The target is the energy transducer TonB from Paracoccaceae, and the binder is a nanobody.

Target sequence: MARPEREKAIKAATPDAEPSSSSVEAASTQPQSSAASRAGATDAKAQWGAAIRKRVERRKAYPRAAQGANGEVVVRMVIGTTGSLESVSVTRSSGNVELDKAALAAVRRAGRFPKAPEALEGNRHVFSLPIRFSP

Starting nanobody, the first template, with residues numbered sequentially along the chain: EVQLVESGGGLVQPGGSLRLSCAASDYTVILDFMGWYRQAPGKGREFVAAILRSGITLYADSVKGRFTISRDNSKNTVYLQMNSLRAEDTAVYYCAADTIDDPDKTYWGQGTQVTVSS

The two are predicted to dock like this:
Amino acid sequence: MARPEREKAIKAATPDAEPSSSSVEAASTQPQSSAASRAGATDAKAQWGAAIRKRVERRKAYPRAAQGANGEVVVRMVIGTTGSLESVSVTRSSGNVELDKAALAAVRRAGRFPKAPEALEGNRHVFSLPIRFSP
Amino acid sequence: EVQLVESGGGLVQPGGSLRLSCAASDYTVILDFMGWYRQAPGKGREFVAAILRSGITLYADSVKGRFTISRDNSKNTVYLQMNSLRAEDTAVYYCAADTIDDPDKTYWGQGTQVTVSS
């Protein structure tokens, strides 16, 4: 019994990526908080960040072992509501190990920071802090 | 008190490989920086490689592509895989480590000799 040859246009069926059904919950528009509340919190965090930077800059010391190297280290800091340093890590190396060590040391020596302003919600606050070294 | 113990040094021909290990004796401390420096006769101590607790690695230009640093935080141990060794790699290699509790203190091992004979 012969079966007629049909067109073989069997496209290679790539299995379509599993469309995990509608997953777009990421709002492409920012949720609107009240303008006064949002503006107040933004200003408060910026002022708090400036105080944190100032504390770290006061404790920054150029390490002799870096032998005159210039560089910038970016650290990620997690600071609790009371101003406690909960963690710090290097997120961008300067390329010089002595500068990276000095940046971590400066943050840890700065120790306890000013308390979080009341306008900020949450128990933990993340800062990304660039620390520049020049001899 | 942290004590660092290096191992894995020795004599090797050019183009050969060695793997250095350094273990910290005190598991109660948390190490942040771990790394390697070296000192050739008549020269100052120079940086070789480091690995931060975050996993970021740093290498001196003279060893990039030939040396690989890694760490095992559960053992407070750092490793240096040295490939394609050259005569200029001959030196005493020192392990160094900092703790997160005392960022101004670097602990040093006693050193292990690496000799690349040409």

The structures here are modeled, and every verdict on binding is a prediction drawn from the modeled interface, not a laboratory measurement.

### Round 1: I56V

Ile56 lies in CDR2 of the binder, where its greasy side chain rests against Val90 and Thr91 on a strand of the target. The mutation I56V keeps the branched, hydrophobic character but trims the side chain by one carbon.

The change is predicted to be strongly deleterious, so the template is unchanged. The model finds no placement of the variant that can be trusted, which leaves no new contacts to read. Valine's shorter reach may fill this spot less well, though so small a trim hardly explains so large a loss.

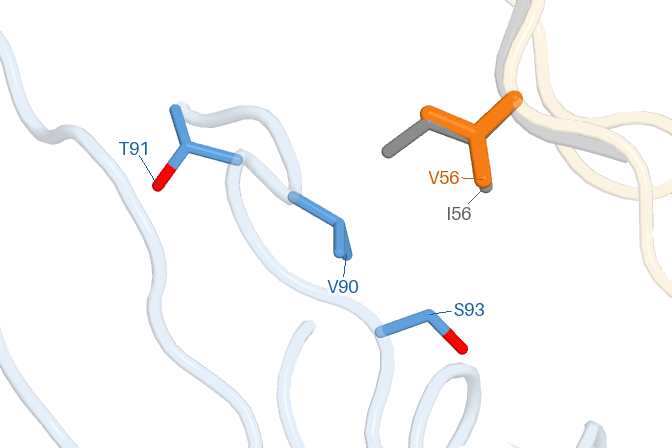
Close-up of I56V near target residues Val90 and Thr91, with the variant laid onto the earlier design's pose; the old side chain is gray, the new one orange and the target's residues blue. Only one of the repeated predictions is pictured each time, with dashes for its possible hydrogen bonds; the discussion ignores those that don't recur across predictions.

### Round 2: S54D

Also in CDR2, Ser54 makes only slight contact with the target's Val90. S54D replaces its small, neutral side chain with a negatively charged one.

By the model, this variant is less likely to bind, and the template stays as it was. Its position on the target can't be predicted with confidence. A likely reason is that a charged group gains nothing from a hydrophobic neighbor such as Val90.

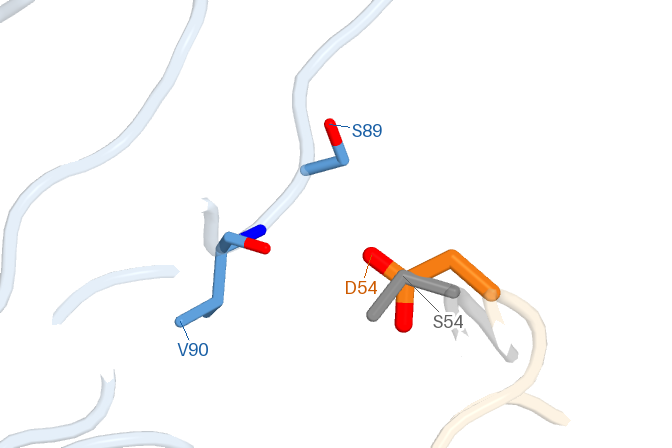
Close-up of S54D near target residues Ser89 and Val90, with the variant laid onto the earlier design's pose.

### Round 3: F33P

Phe33, in CDR1, packs against two residues on a target helix: Val97 and the long side chain of Lys101. F33P swaps the flat aromatic ring for proline, whose small ring is tied back into the binder's own backbone.

The mutation is expected to hurt binding badly, and the template is kept. No reliable pose emerges. Proline restricts the backbone, so it may disturb the shape of CDR1, but without a pose the contacts can't confirm this.

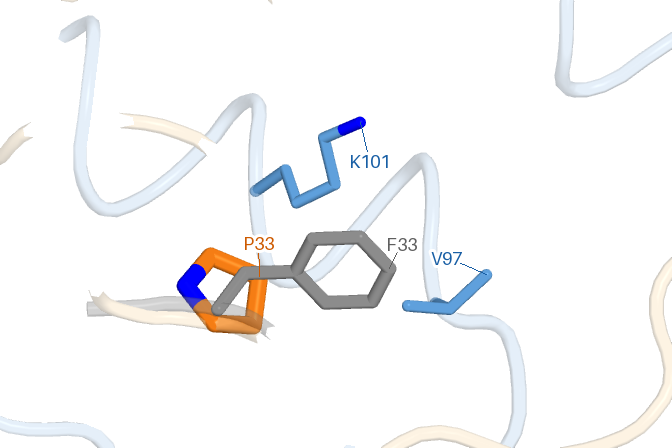
Close-up of F33P near target residues Val97 and Lys101, with the variant laid onto the earlier design's pose.

### Round 4: I56G

This round returns to Ile56 and its contacts with Val90 and Thr91. I56G removes the side chain altogether, leaving only a hydrogen.

The prediction is heavily damaging, and the template does not change. Once more the model cannot place the binder convincingly. Glycine has nothing with which to cover the strand, and it also makes the loop more flexible; either could contribute.

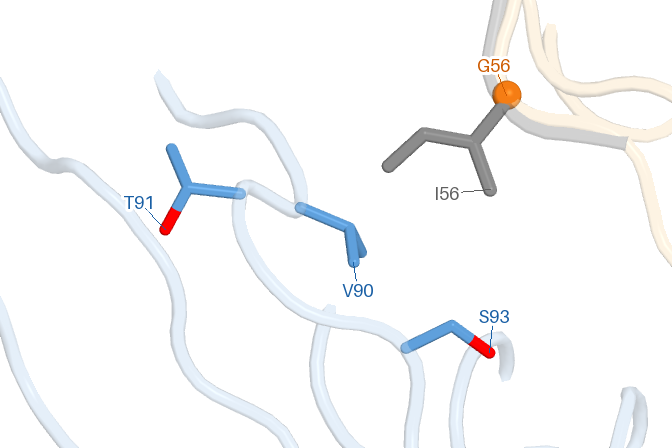
Close-up of I56G near target residues Val90 and Thr91, with the variant laid onto the earlier design's pose.

### Round 5: L58F

Leu58, near the end of CDR2, packs on Gly95 in a target loop and on Val97 at the start of the neighboring helix. L58F keeps the position hydrophobic but makes the side chain larger, flat and aromatic.

Binding is predicted to suffer greatly, and the template carries on without the mutation. The variant has no dependable pose. The bulk of phenylalanine may be too much for a site that leucine fills.

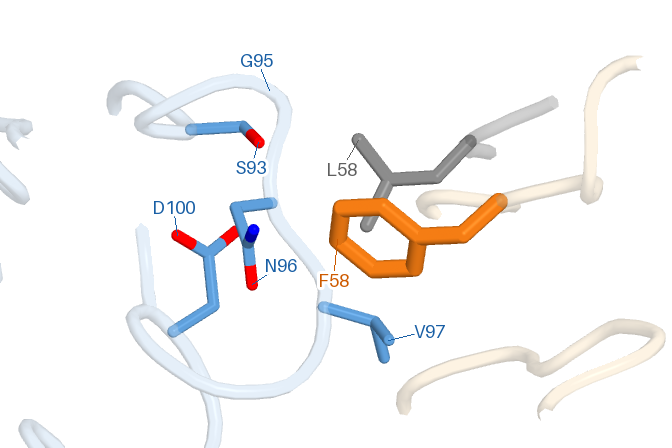
Close-up of L58F near target residues Gly95, Asn96 and Val97.

### Round 6: P103I

Pro103 sits in CDR3 and packs on Ala105, a small residue on the target's helix. P103I exchanges the compact proline ring for a longer, more flexible hydrophobic side chain.

This mutation is predicted to be advantageous, and the P103I design becomes the template. Ile103 still packs on Ala105 and now also reaches Arg108 and Arg109. Its longer side chain probably lets it lie against the carbon-rich stems of these arginines.

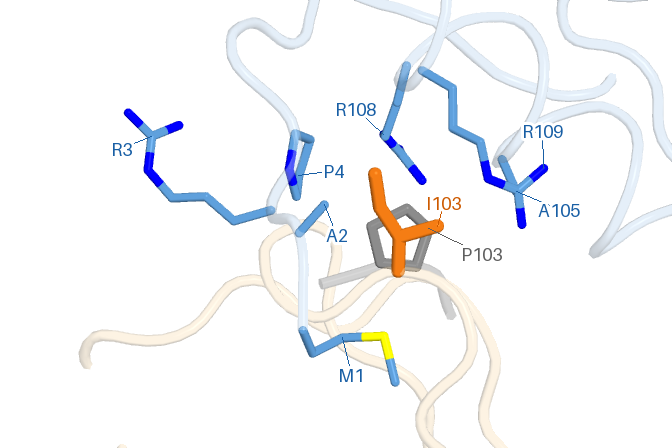
Close-up of P103I near target residues Ala105, Arg108 and Arg109.

### Round 7: I56F

In the new template, Ile56 still packs on Val90 and Thr91. I56F tests a larger, aromatic side chain there.

The model rates the variant as far less likely to bind, so the template holds. It offers no credible pose. Phenylalanine is hydrophobic enough for this surface, so its size and flat shape are the more likely problem.

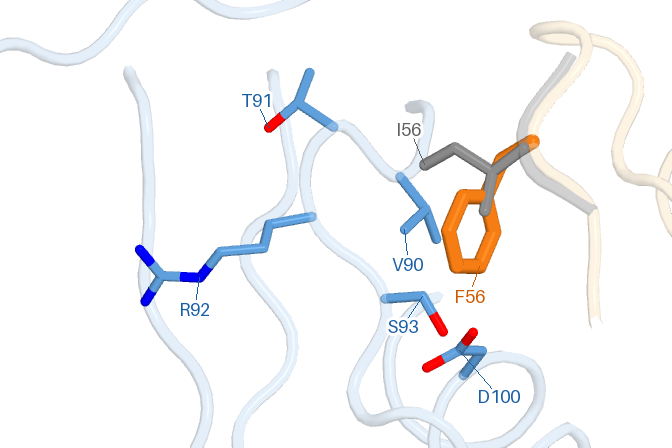
Close-up of I56F near target residues Val90 and Thr91, with the variant laid onto the earlier design's pose.

### Round 8: L52Y

Leu52, in CDR2, packs on the target's Val90 and makes no polar contact. L52Y brings in an aromatic ring that also carries a hydroxyl group.

The change is expected to help, and it joins P103I in the template. Tyr52 keeps the packing on Val90, adds packing on Asp100 and forms a hydrogen bond with that residue. Elsewhere, Leu58 now touches Asn96 as well, while Ile56 gives up Val90 but keeps Thr91. Tyrosine probably suits this spot because it can serve a hydrophobic and a polar neighbor at once.

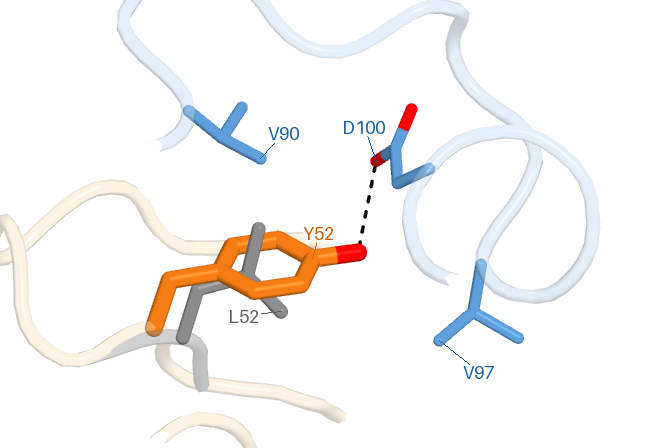
Close-up of L52Y near target residues Val90 and Asp100.

### Round 9: F33T

Phe33 still packs on Val97 and Lys101. F33T replaces the large aromatic ring with a small side chain that carries a hydroxyl group.

The variant is predicted to be much more favorable than its parent, and F33T enters the template. Thr33 packs on Lys101 alone, so the contact with Val97 is lost. In addition, the binder's Arg53 now lies close to Arg108, a target residue of the same charge. The contact list therefore doesn't account for the size of the gain; perhaps a small, polar residue is simply more at ease beside a charged lysine.

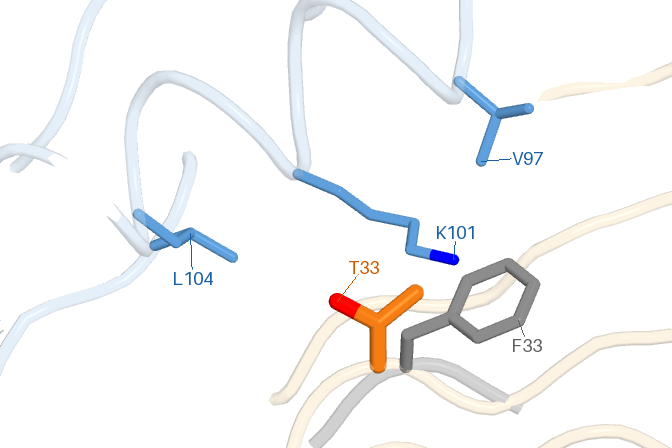
Close-up of F33T near target residues Val97 and Lys101.

### Round 10: R53L

Arg53, in CDR2, has like-charged Arg108 of the target nearby and no favorable partner. R53L removes the positive charge and leaves a hydrophobic side chain.

The mutation is predicted to be neutral, and the template is retained. Leu53 forms no lasting contact with the target. Since removing the charge brings no gain, the repulsion probably costs little here.

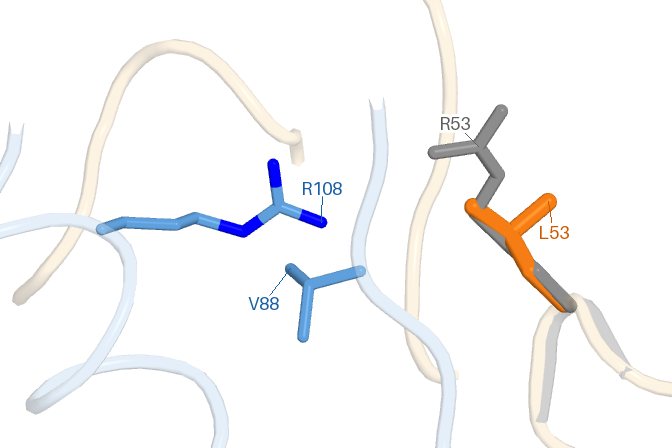
Close-up of R53L near target residue Arg108.

### Round 11: L58Q

In the current template, Leu58 packs on Gly95, Asn96 and Val97. L58Q gives it a side chain of similar length that is polar instead of greasy.

This variant is less likely to bind, by the model, and is not carried forward. Gln58 gains a hydrogen bond to Ser93 and still packs on Gly95, but it loses Asn96 and Val97. The new polar contact apparently doesn't repay the lost hydrophobic cover.

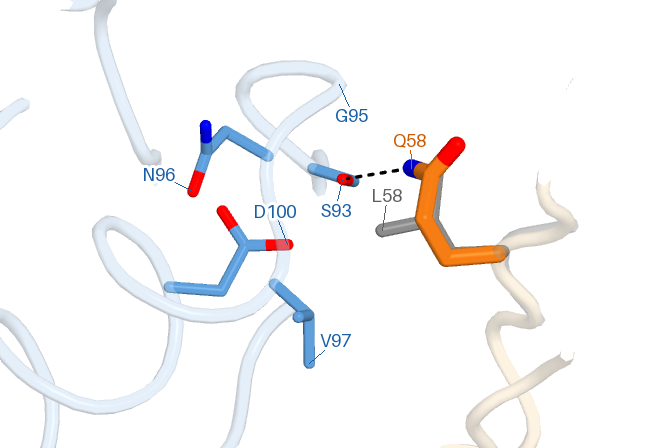
Close-up of L58Q near target residues Ser93, Gly95, Asn96 and Val97.

### Round 12: D32N

Asp32, in CDR1, forms a salt bridge with the target's Arg108. D32N hardly alters the size of the side chain but removes its negative charge.

The prediction is severely damaging, and the template keeps Asp32. Asn32 makes no more than a glancing contact with Leu104. Around it, Ile56 loses Thr91, Ile100 loses Arg108 and Ile103 loses Arg109, while Tyr52 picks up Val97 and Ile103 picks up Leu104. With size nearly constant, the missing charge is the likeliest cause.

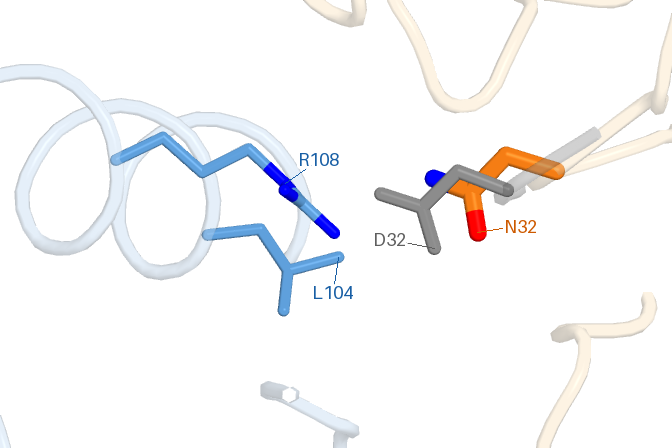
Close-up of D32N near target residues Leu104 and Arg108.

### Round 13: A50I

Ala50, at the start of CDR2, comes only just within reach of Val97 on the target. A50I offers that valine a much larger hydrophobic partner.

The mutation is predicted to be deleterious, and the template stays put. Ile50 does pack on Val97, and the backbone of Ser54 gains a hydrogen bond to Ser89. In exchange, Thr33 loses Lys101, Ile103 loses Ala105, and Arg53 no longer sits near Arg108. The added bulk may shift the binder enough to cost more than it earns.

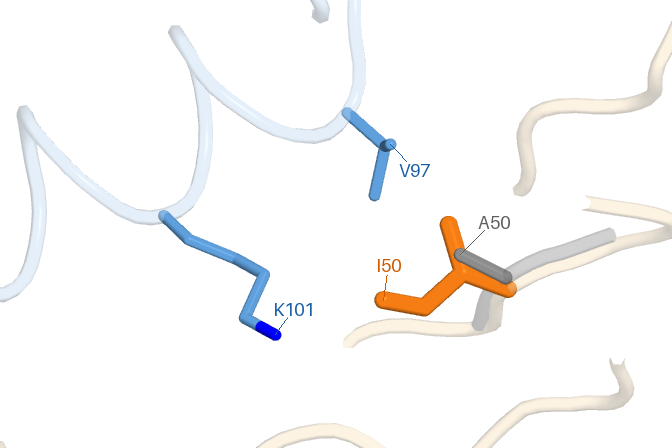
Close-up of A50I near target residues Val97 and Lys101.

### Round 14: Y52N

Tyr52 packs on Val90 and Asp100 and hydrogen-bonds to Asp100. Y52N keeps a polar group but shortens the side chain and discards the aromatic ring.

Binding is expected to be hurt severely, and Tyr52 remains in the template. The model gives no pose worth interpreting. Asparagine can still form hydrogen bonds, so the loss probably reflects the missing size and hydrophobic surface.

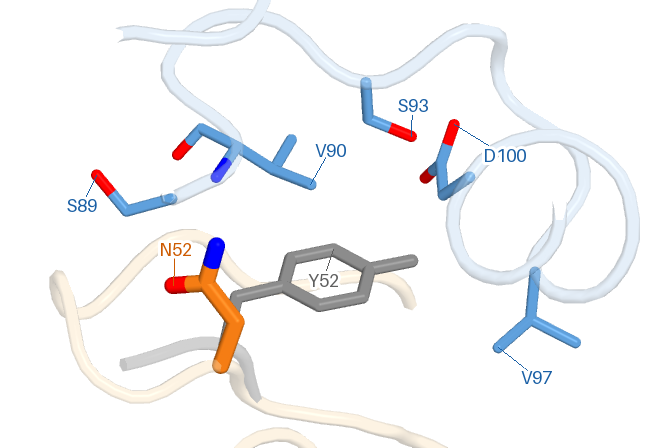
Close-up of Y52N near target residues Val90 and Asp100, with the variant laid onto the earlier design's pose.

### Round 15: L58Y

Leu58 again starts from its packing on Gly95, Asn96 and Val97. L58Y introduces a bulky aromatic side chain with a hydroxyl group at its tip.

The variant is predicted to be far worse than the template, which continues unaltered. Its placement remains uncertain. Tyrosine is much larger than leucine, and this site may not have room for it.

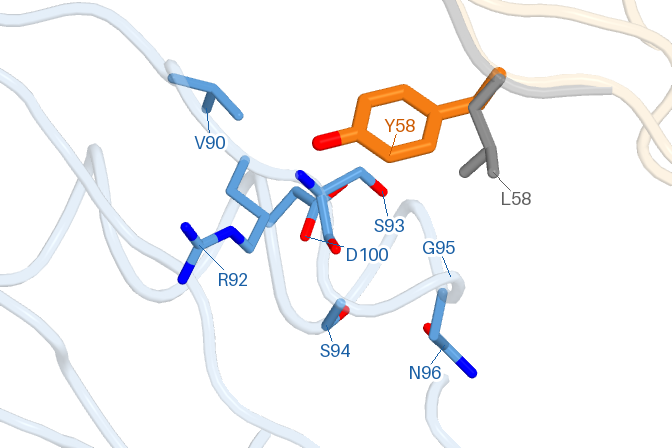
Close-up of L58Y near target residues Gly95 and Asn96, with the variant laid onto the earlier design's pose.

### Round 16: R53K

Arg53 still sits near Arg108 without a favorable partner. R53K preserves the positive charge on a slimmer, differently shaped side chain.

It is predicted to be tolerated, with no real change in binding, and the template is left alone. Lys53 has no steady contact with the target. A side chain that does so little at the interface can plausibly vary without much effect.

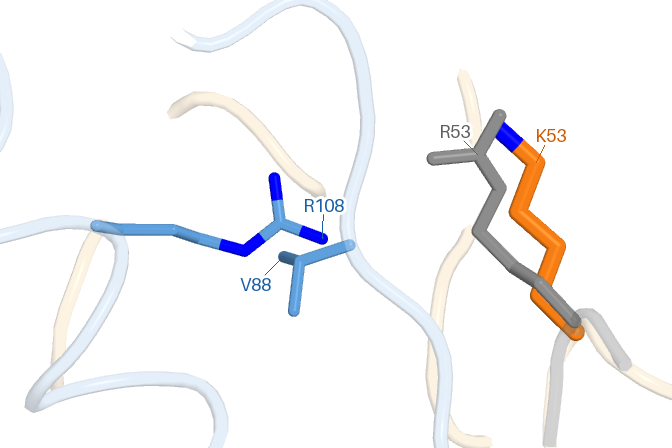
Close-up of R53K near target residue Arg108.

### Round 17: L58F

L58F, first tried on the starting design, is now made in a template that carries P103I, L52Y and F33T. Here Leu58 touches Asn96 as well as Gly95 and Val97.

The mutation is again predicted to be highly damaging, and Leu58 is kept. This time the contacts can be read: Phe58 packs on Gly95 and Asn96 but loses Val97, which Ala50 and Tyr52 now pack against instead. The larger ring seems to fit less neatly than leucine and may force its neighbors to adjust.

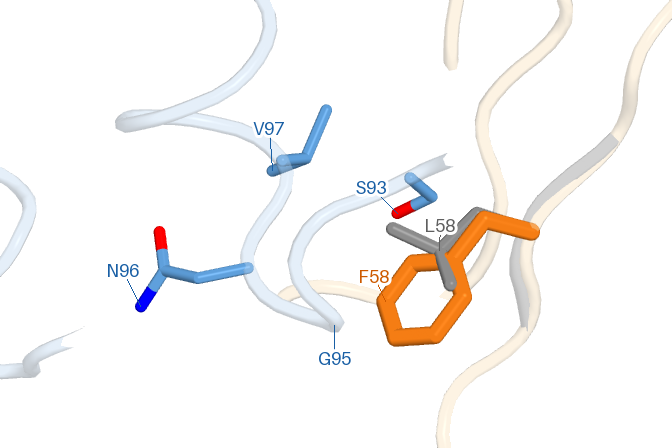
Close-up of L58F near target residues Gly95, Asn96 and Val97, with the old binder laid onto the new pose.

### What this target favors

The best design is the template that combines P103I, L52Y and F33T, and it is predicted to be far more likely to bind than the starting nanobody.

Final sequence: EVQLVESGGGLVQPGGSLRLSCAASDYTVILDTMGWYRQAPGKGREFVAAIYRSGITLYADSVKGRFTISRDNSKNTVYLQMNSLRAEDTAVYYCAADTIDDIDKTYWGQGTQVTVSS

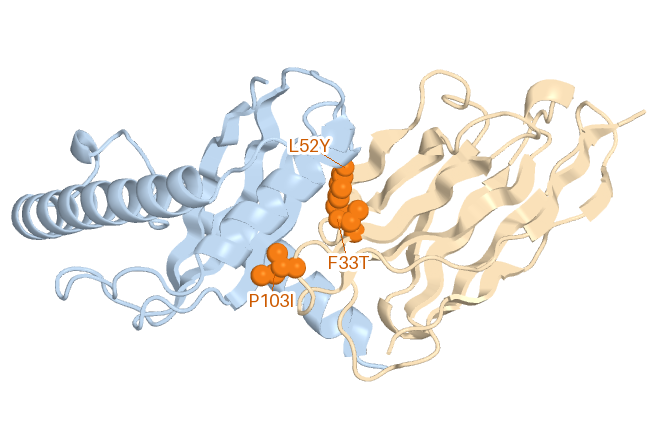
The whole final complex, with the target in pale blue, the binder in pale orange and the side chains that differ from the start as orange spheres.

The target presents a positively charged helix beside a small hydrophobic patch, and the predictions favor a binder that answers both. Against the helix, position 32 needs a negative charge, since even the closely matched asparagine is predicted to fail there. Asp98 and Asp104 form salt bridges with Lys101 and Arg109 and look worth keeping for the same reason, although neither was varied. Position 103 favors isoleucine over proline, and position 33 favors small, polar threonine over phenylalanine, with proline best avoided.

Over the strand and loop, the side chains need a close fit. Position 52 favors tyrosine, which packs on Val90 and bonds to Asp100; leucine is predicted to be weaker and asparagine much worse. Position 58 calls for leucine, as both larger aromatic residues and polar glutamine are predicted to hurt. Position 56 favors isoleucine over anything smaller or larger that was tried, though those tests came before L52Y and F33T were in place. Position 50 is better left small, and position 54 better left uncharged. Position 53 is permissive: arginine, lysine and leucine are predicted to perform about equally.